Side-chain swaps in a minibinder against Escherichia coli YnjA

The target is the uncharacterized protein YnjA from Escherichia coli.

Target sequence: MGLPPLSKIPLILRPQAWLHRRHYGEVLSPIRWWGRIPFIFYLVSMFVGWLERKRSPLDPVVRSLVSARIAQMCLCEFCVDITSMKVAERTGSSDKLLAVADWRQSPLFSDEERLALEYAEAASVTPPTVDDALRTRLAAHFDAQALTELTALIGLQNLSARFNSAMDIPAQGLCRIPEKRS

Starting binder sequence: GEELLRRLKRRFRRIYREYLAFRAESEKKPPRDVDFDRYVYFYRRLERLYEDFRAAGEPSFKPLLLQIAILMHMVYRDYKMVKKKDREERAQ

Predicted complex (target, then binder):
């Protein structure tokens, strides 16, 4: 039995909760765990916001595939919920979403997407398996700024997914079909 | 326990196979002829299964919980895409 979620969102985090409602239609539940330390939640939120900026050197599809795979590896229910929504939205393809866990066996992914997924997995296992051959292939495809951003994304997604998984934060139902109930 | 996990895995595999069959049949139809209530039906079955698995509180169920959530997103996205196509065709 893990820490319960905060019943009230701290005042200093209410602007962030308002942004969640505008962007996602509802407040994202991790705020109720992270919010015990509001400053750390703002830092993580700003980091996410920077990586998701319009002028990012990384393809939004690549970012979402990497994030989804890491969410699955960390067994983060909330992270799989939000990253699955983004993969489906950005690719327009339920087939790509379904194939992320088995991307090696799927013809649906570009060479760039496959390289990014390979890197995400290699950097996320313990012990990490990133070697010089992989570093060379990454550098041949991504310039220094893009590779730095991709690496930062991998680190950040592991941080948040491991936190959310350890706190047992559930999926939020960001794909809800509200009009029909059994 | 382990018996509960086997039973819930069986339930998931059954829903998954039935949904893929429905999806394949729906792709052969114009959007206006698609049975939208069946999308909601599959979504609700998965939602109930997710709730059952999560209520048990077993860490070993986590990988399956993720699979259920991913399939729910697939069902949702498929539903929204067909609804969008139906709306666009009716507007023409």
């Amino acid at each position: 039995m893990g820490l319960p979620p905060l019943s009230k969102i701290p005042l200093i985090l209410r602007p962030q909760a308002w942004l969640h409602r505008r962007h996602y239609g509802e407040v994202l539940s991790p705020i109720r765990w992270w919010g015990r330390i509001p400053f750390i939640f703002y830092l993580v939120s700003m980091f996410v916001g920077w990586l998701e900026r319009k002028r990012s050197p990384l393809d939004p599809v690549v970012r979402s595939l990497v994030s989804a795979r890491i969410a699955q590896m960390c067994l983060c229910e909330f992270c799989v919920d939000i990253t699955s929504m983004k993969v489906a939205e950005r690719t327009g393809s339920s087939d790509k979403l379904l194939a992320v866990a088995d991307w090696r066996q799927s013809p649906l992914f570009s060479d760039e997407e496959r390289l990014a997924l390979e890197y995400a997995e290699a950097a996320s296992v313990t012990p990490p398996t990133v070697d010089d051959a992989l570093r060379t292939r990454l550098a041949a495809h991504f310039d220094a700024q893009a590779l730095t951003e991709l690496t930062a994304l991998i680190g950040l997604q592991n941080l948040s997914a491991r936190f959310n998984s350890a706190m047992d934060i559930p999926a939020q139902g960001l794909c809800r079909i509200p009009e029909k109930r059994s | 326990g382990e018996e509960l996990l086997r039973r819930l895995k069986r339930r998931f595999r059954r829903i998954y196979r039935e949904y893929l069959a429905f999806r394949a049949e729906s792709e052969k139809k114009p959007p206006r002829d698609v049975d939208f209530d069946r999308y909601v039906y599959f979504y609700r079955r998965l939602e109930r299964l997710y709730e059952d698995f999560r209520a048990a509180g077993e860490p070993s169920f986590k990988p399956l919980l993720l699979q259920i959530a991913i399939l729910m997103h697939m069902v949702y996205r498929d539903y929204k895409m067909v609804k969008k196509k139906d709306r666009e065709e009716r507007a023409q």

All structures and changes in binding here are computed predictions, not laboratory measurements.

1. Binder Met72, on helix 3, has no steady contact with the target. How does M72I compare with the starting design, our running best? Result: It is predicted to perform slightly worse. Ile72 finds no steady partner either, and binder Arg44 and Tyr76 lose contacts with target Ile177. A β-branched side chain may suit this helical site less well than flexible methionine.

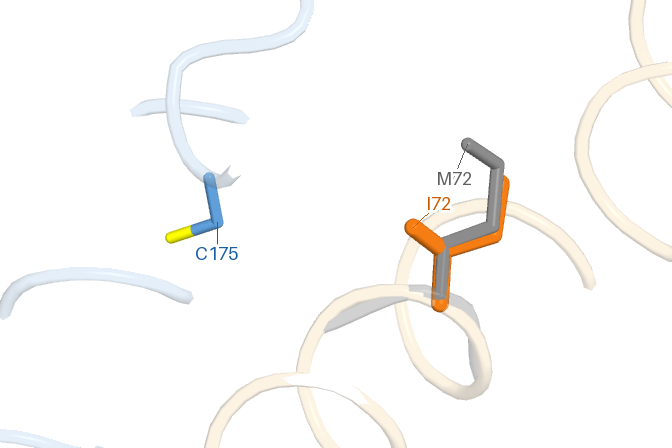
M72I beside target Cys175, with the old side chain gray, the new one orange and target residues blue. Each close-up shows one of several predicted models, with close polar atoms joined by dashes; the discussion ignores those that don't recur across predictions.

2. Binder Arg44 hydrogen-bonds to the backbone of target Ile177, while binder Lys62 lies against target Leu75 and forms salt bridges with Glu77 and Asp168. Could R44L with K62N boost predicted affinity? Result: No, the pair is predicted to reduce binding greatly. The binder cannot be placed reliably, so there are no new contacts to read. Losing positive charge beside the acidic residues is a plausible cause, but neither swap is tested alone.

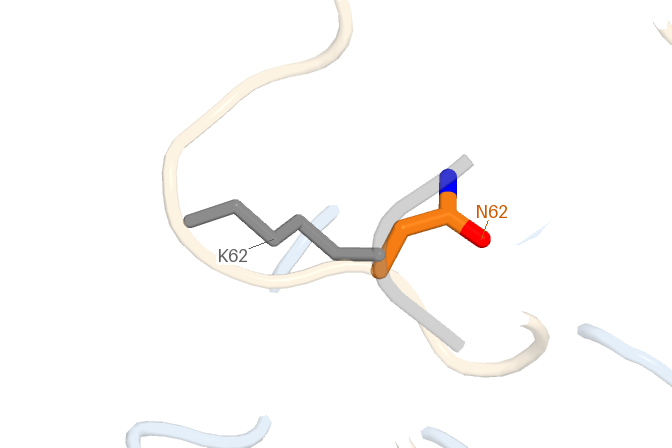
K62N, with the old binder laid onto the new pose and no target residue close enough to draw.

3. Return to binder Met72, which lacks a steady partner. Is the M72Y variant a stronger or weaker binder than the running best? Result: Weaker, by prediction. Tyr72 hydrogen-bonds to target Asp81 and the Gly173 backbone, but contacts elsewhere with target Leu75, Leu98 and Ile177 are lost. Making room for the ring may shift the binder at a cost the new bonds cannot repay.

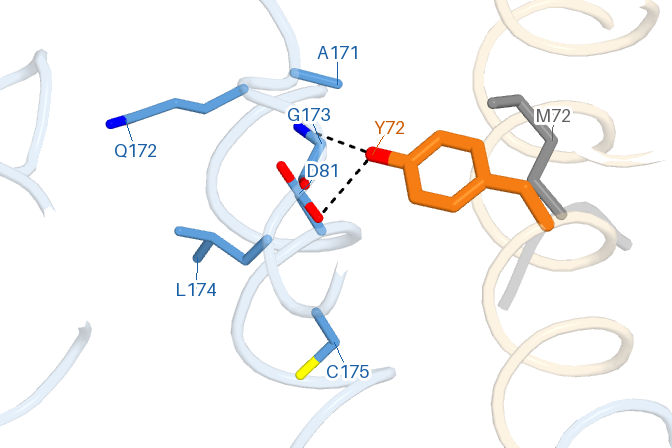
M72Y with target Asp81 and the stretch from Ala171 to Cys175.

4. Binder Tyr76 rests against target loop residues Cys175, Arg176 and Ile177. Does Y76A make the binder stickier? Result: No, it is predicted to be about equally sticky. Alanine still touches target Cys175 and Arg176, and binder Lys80 now reaches both, perhaps making up for the missing ring.

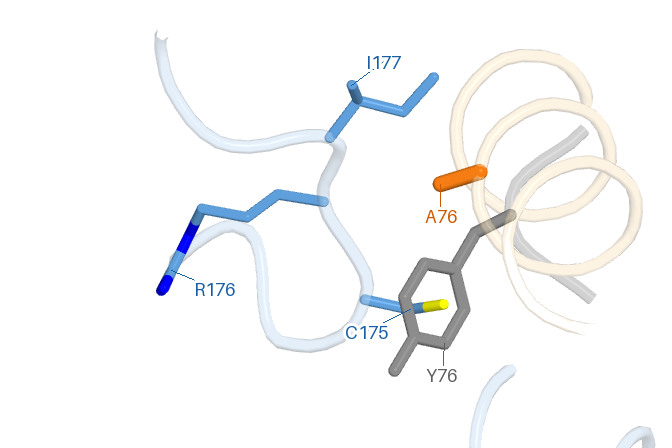
Y76A with target Cys175, Arg176 and Ile177.

5. Binder Arg44 and Tyr79 both meet target Ile177. Suppose we need a binder at least as good as the running best: does R44S with Y79F clear that bar? Result: Yes, it is predicted to match it, though a tie is not carried forward. Phe79 keeps the Ile177 contact, while binder Ser44 hydrogen-bonds to target Glu179 and binder Arg48 pairs with that same acid. Arg44 therefore seems replaceable, at least by a small polar residue.

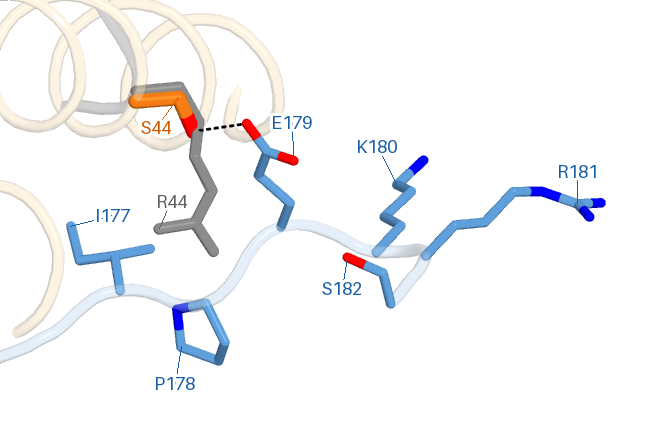
R44S with the target stretch from Ile177 to Ser182.

6. On helix 3, binder Ile70 touches target Gln72, Val80, Leu97 and Leu98, and binder Arg77 touches target Ala88 and Glu89. How does I70A with R77F compare with the running best? Result: It is predicted to outperform it, and both swaps are carried forward. Ala70 keeps only Leu98, while Phe77 spreads over target Ala88, Gly92, Ser93 and Ser94. These small residues may let a flat ring lie close, though this variant cannot separate the two swaps.

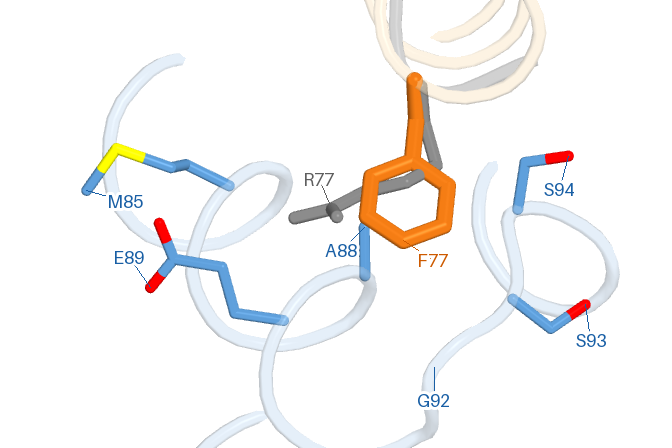
R77F with target Met85, Ala88, Glu89, Gly92, Ser93 and Ser94.

7. Binder Tyr39 grazes target Ile177, while binder His73 hydrogen-bonds to target Asp81 and touches Ser84 and Cys175. Could Y39L with H73T boost predicted affinity? Result: No, it is expected to reduce binding slightly. Leu39 stays at the margin, and Thr73 sits against target Ser84, Met85 and Leu97 with no bond to Asp81. That missing bond may be the cost, although Y39L could contribute.

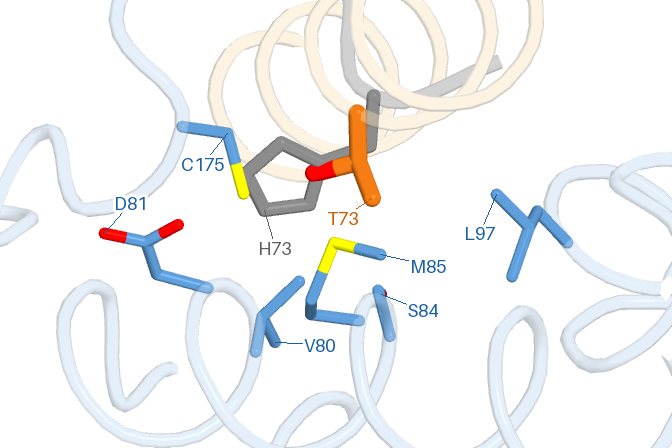
H73T with target Val80, Asp81, Ser84, Met85, Leu97 and Cys175.

8. Binder Pro59, early in helix 3, makes no lasting target contact. Is the P59L variant stronger or weaker than the running best? Result: Stronger, by prediction, and it becomes the running best. Leu59 only brushes target Leu75, while binder Gln67 gains target Leu98 and binder His73 regains a bond to the target's Asp81 backbone. With so little direct contact, leucine may help by changing how the helix settles.

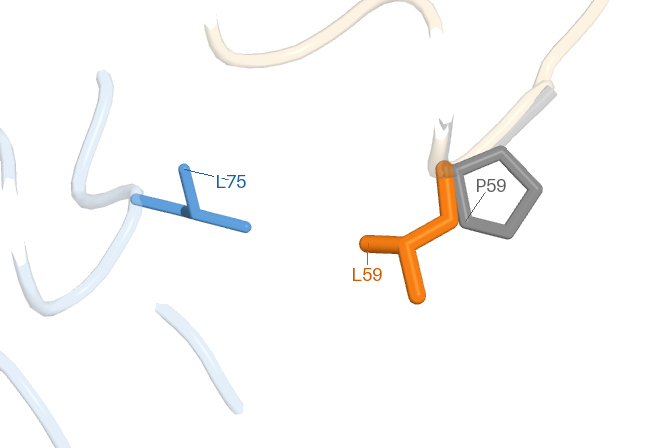
P59L with target Leu75.

9. Binder Arg54, on helix 2, forms salt bridges with target Glu77 and Asp168 and leans on Pro170. Does R54K make the binder stickier? Result: No, it is expected to be about equally sticky. Lysine keeps only the bridge to Glu77, which suggests that a positive charge there does much of the job.

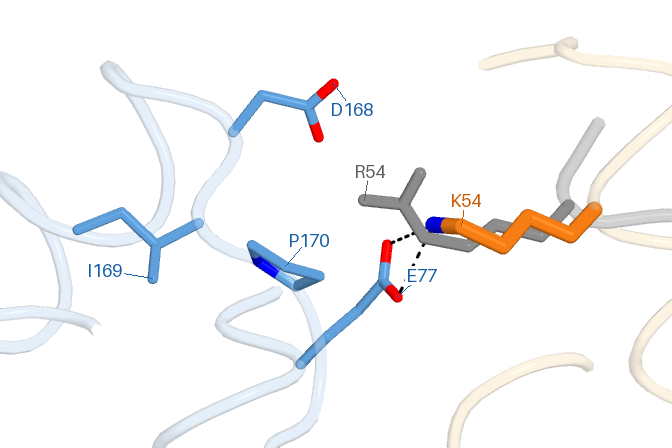
R54K with target Glu77, Asp168, Ile169 and Pro170.

10. Binder Gln67 touches target Leu98, and binder His73 hydrogen-bonds to target Asp81 amid Ser84, Met85 and Cys175. Is Q67S with H73R at least as good as the running best? Result: No, it is predicted to fall far short. Ser67 hardly reaches Leu98. Arg73 forms a salt bridge with Asp81, but loses histidine's hydrogen bonds and the Met85 contact and extends toward target Gly173 and Leu174. Arginine may be too long for this site despite its favorable charge, though Q67S may share the blame.

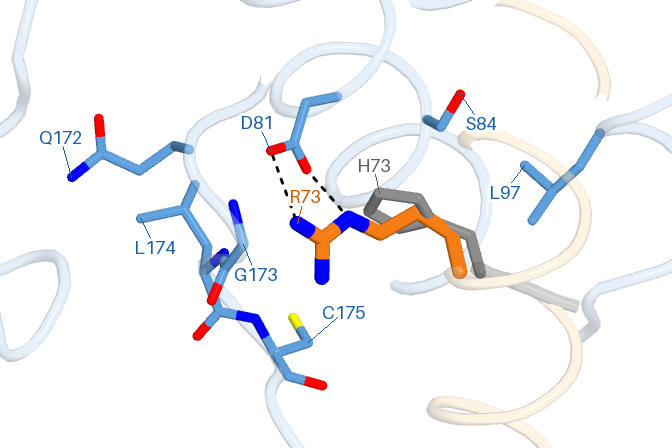
H73R with target Asp81, Ser84, Leu97 and Gln172 through Cys175.

11. Binder Tyr43, on helix 2, hydrogen-bonds to the backbone of target Cys175 and lies against Arg176 and Ile177. How does Y43M affect the binder? Result: It is predicted to outperform the running best, and takes its place. Met43 touches only Ile177, but binder Val40 and Arg44 now engage target Glu179, and binder Met72 reaches target Cys175. A slimmer, flexible side chain may let this target loop fit more snugly.

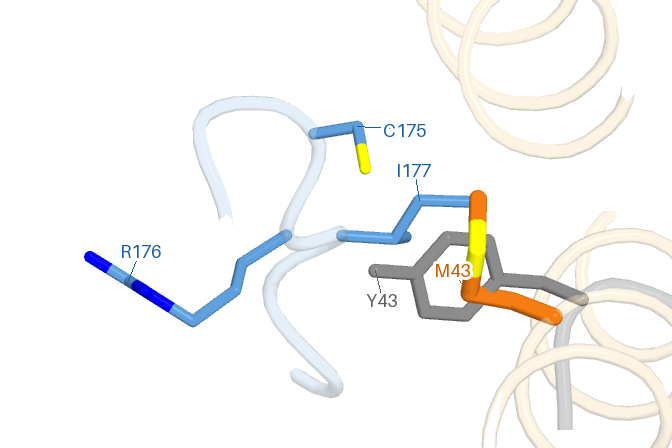
Y43M with target Cys175, Arg176 and Ile177.

12. Binder Lys83, late in helix 3, has no regular partner on the target. Could K83L boost predicted affinity? Result: No, binding is expected to stay level. Leu83 and binder Phe36 both meet target Arg181, while binder Tyr76 loses target Ile177. Packing near the possibly mobile end of the target chain may be worth little.

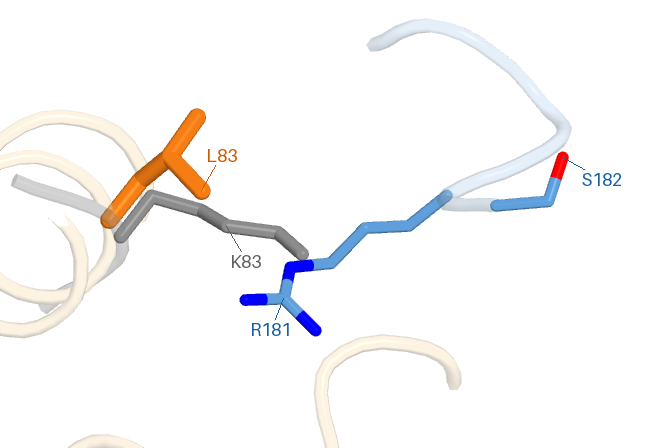
K83L with target Arg181 and Ser182.

13. Binder Tyr39 only skims target Ile177. Is the Y39F variant stronger or weaker than the running best? Result: Neither, it is predicted to be about on par. Phe39 makes the same faint contact, so the hydroxyl appears dispensable. Binder Arg23 loses its salt bridge to target Asp95 without evident cost.

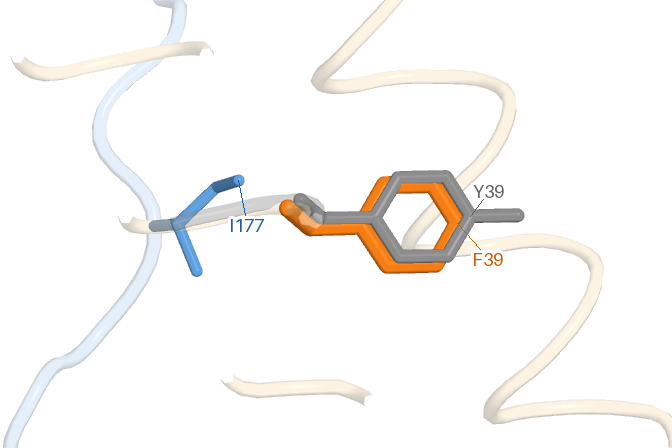
Y39F with target Ile177.

14. Neither Arg38 nor Lys83 of the binder holds a steady target contact. Does R38E with K83D make the binder stickier? Result: No, it is modelled as about equally sticky. Glu38 remains unengaged, while Asp83 forms a salt bridge with target Arg181. Contacts elsewhere with target Leu75, Leu98 and Ile177 slip away, possibly cancelling any benefit.

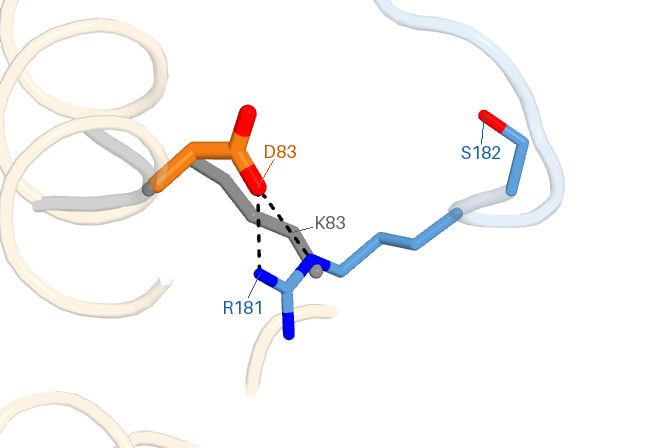
K83D with target Arg181 and Ser182.

15. Binder Arg23, on helix 1, hydrogen-bonds to target Ser94 and pairs with Asp95, while binder Met72 now rests on target Cys175. Does R23N with M72I meet the bar set by the running best? Result: No, it is predicted to fall short. The shorter, neutral Asn23 holds neither partner, and Ile72 scarcely reaches Cys175. Both losses may matter, since M72I alone is slightly unfavorable in the starting design.

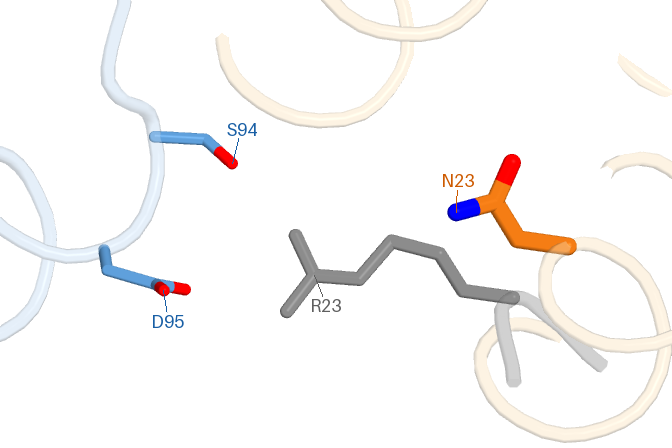
R23N with target Ser94 and Asp95.

16. Binder Tyr76 still lies along target Cys175, Arg176 and Ile177. How does Y76A fare in the present running best? Result: It is predicted to match it. Ala76 keeps only Cys175, and binder Tyr79 picks up target Pro178. A tie in two different backgrounds suggests that this ring adds little, despite its broad contact.

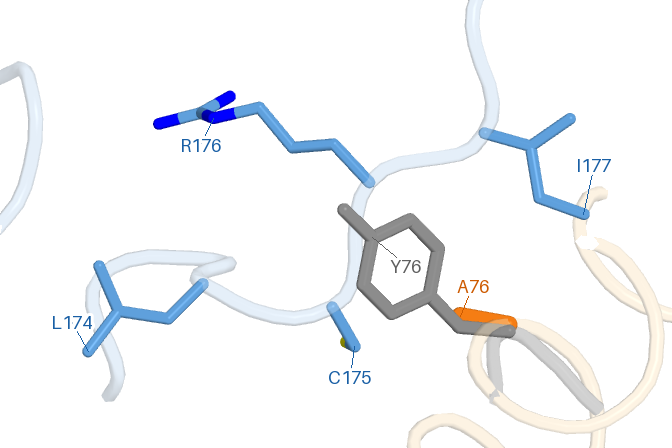
Y76A with target Leu174, Cys175, Arg176 and Ile177.

17. On helix 3, binder Ala69 just grazes target Val80, and binder Lys83 has no steady partner. Could A69I with K83D boost predicted affinity? Result: Yes, it is predicted to boost binding slightly, and both swaps are kept. Ile69 fits against target Glu77, Val80, Asp81 and Ala171, and Asp83 pairs with target Arg181. Since K83D gives only a tie alongside R38E, the space filled by isoleucine is a tempting explanation, but no variant isolates it.

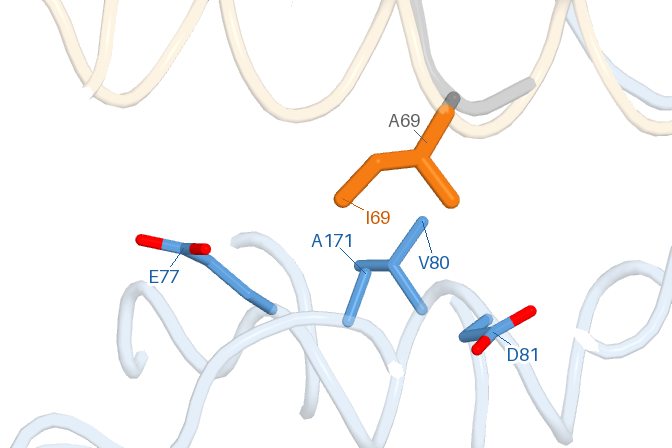
A69I with target Glu77, Val80, Asp81 and Ala171.

18. Binder Ala70 now touches target Leu97 and Leu98. Is A70I, which restores the starting residue, stronger or weaker than the running best? Result: Neither, it is predicted to be about on par, so alanine stays. Ile70 adds target Val80, while contacts elsewhere with target Leu75, Glu77 and Glu179 lapse. The tie points to R77F as the likelier source of the gain in variant 6, although the background has changed.

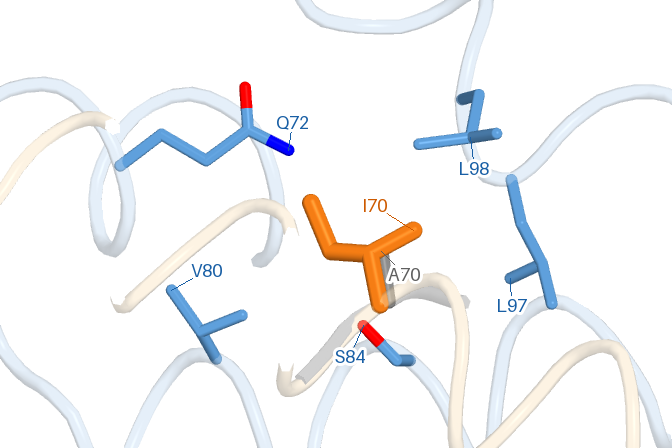
A70I with target Gln72, Val80, Ser84, Leu97 and Leu98.

The best design overall is variant 17, which carries Y43M, P59L, A69I, I70A, R77F and K83D. It is predicted to bind far better than the start, and its interface is modelled with confidence.

Final binder sequence: GEELLRRLKRRFRRIYREYLAFRAESEKKPPRDVDFDRYVYFMRRLERLYEDFRAAGELSFKPLLLQIIALMHMVYFDYKMVDKKDREERAQ

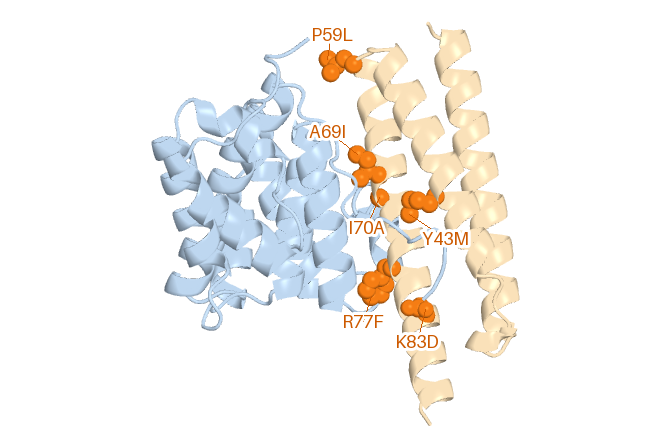
The whole final complex, with the target pale blue, the binder pale orange and the side chains that differ from the start as orange spheres.

So what does this target want from a binder? The predictions favor an interface carried by a largely hydrophobic face of helix 3. Binder Leu66 and Ile69 cover target Val80, binder Ala70 and Met74 meet target Leu98, and binder Phe77 lies over target Ala88 and Gly92 through Ser94. Within that face, they favor His73 as a compact hydrogen-bonding partner for target Asp81. They also prefer leucine to proline at binder position 59, and flexible methionines at 43 and 72 beside the target loop from Cys175 to Ile177.

Around this core, the favored designs keep positive charges at binder positions 54 and 62, facing target Glu77 and Asp168, and arginine at 23, facing target Ser94 and Asp95. Binder positions 39, 70, 76 and 83 appear more forgiving. The predictions argue against isoleucine or tyrosine at binder position 72 and, with the caution that these swaps come in pairs, against replacing His73 with threonine or arginine, or Lys62 or Arg23 with asparagine.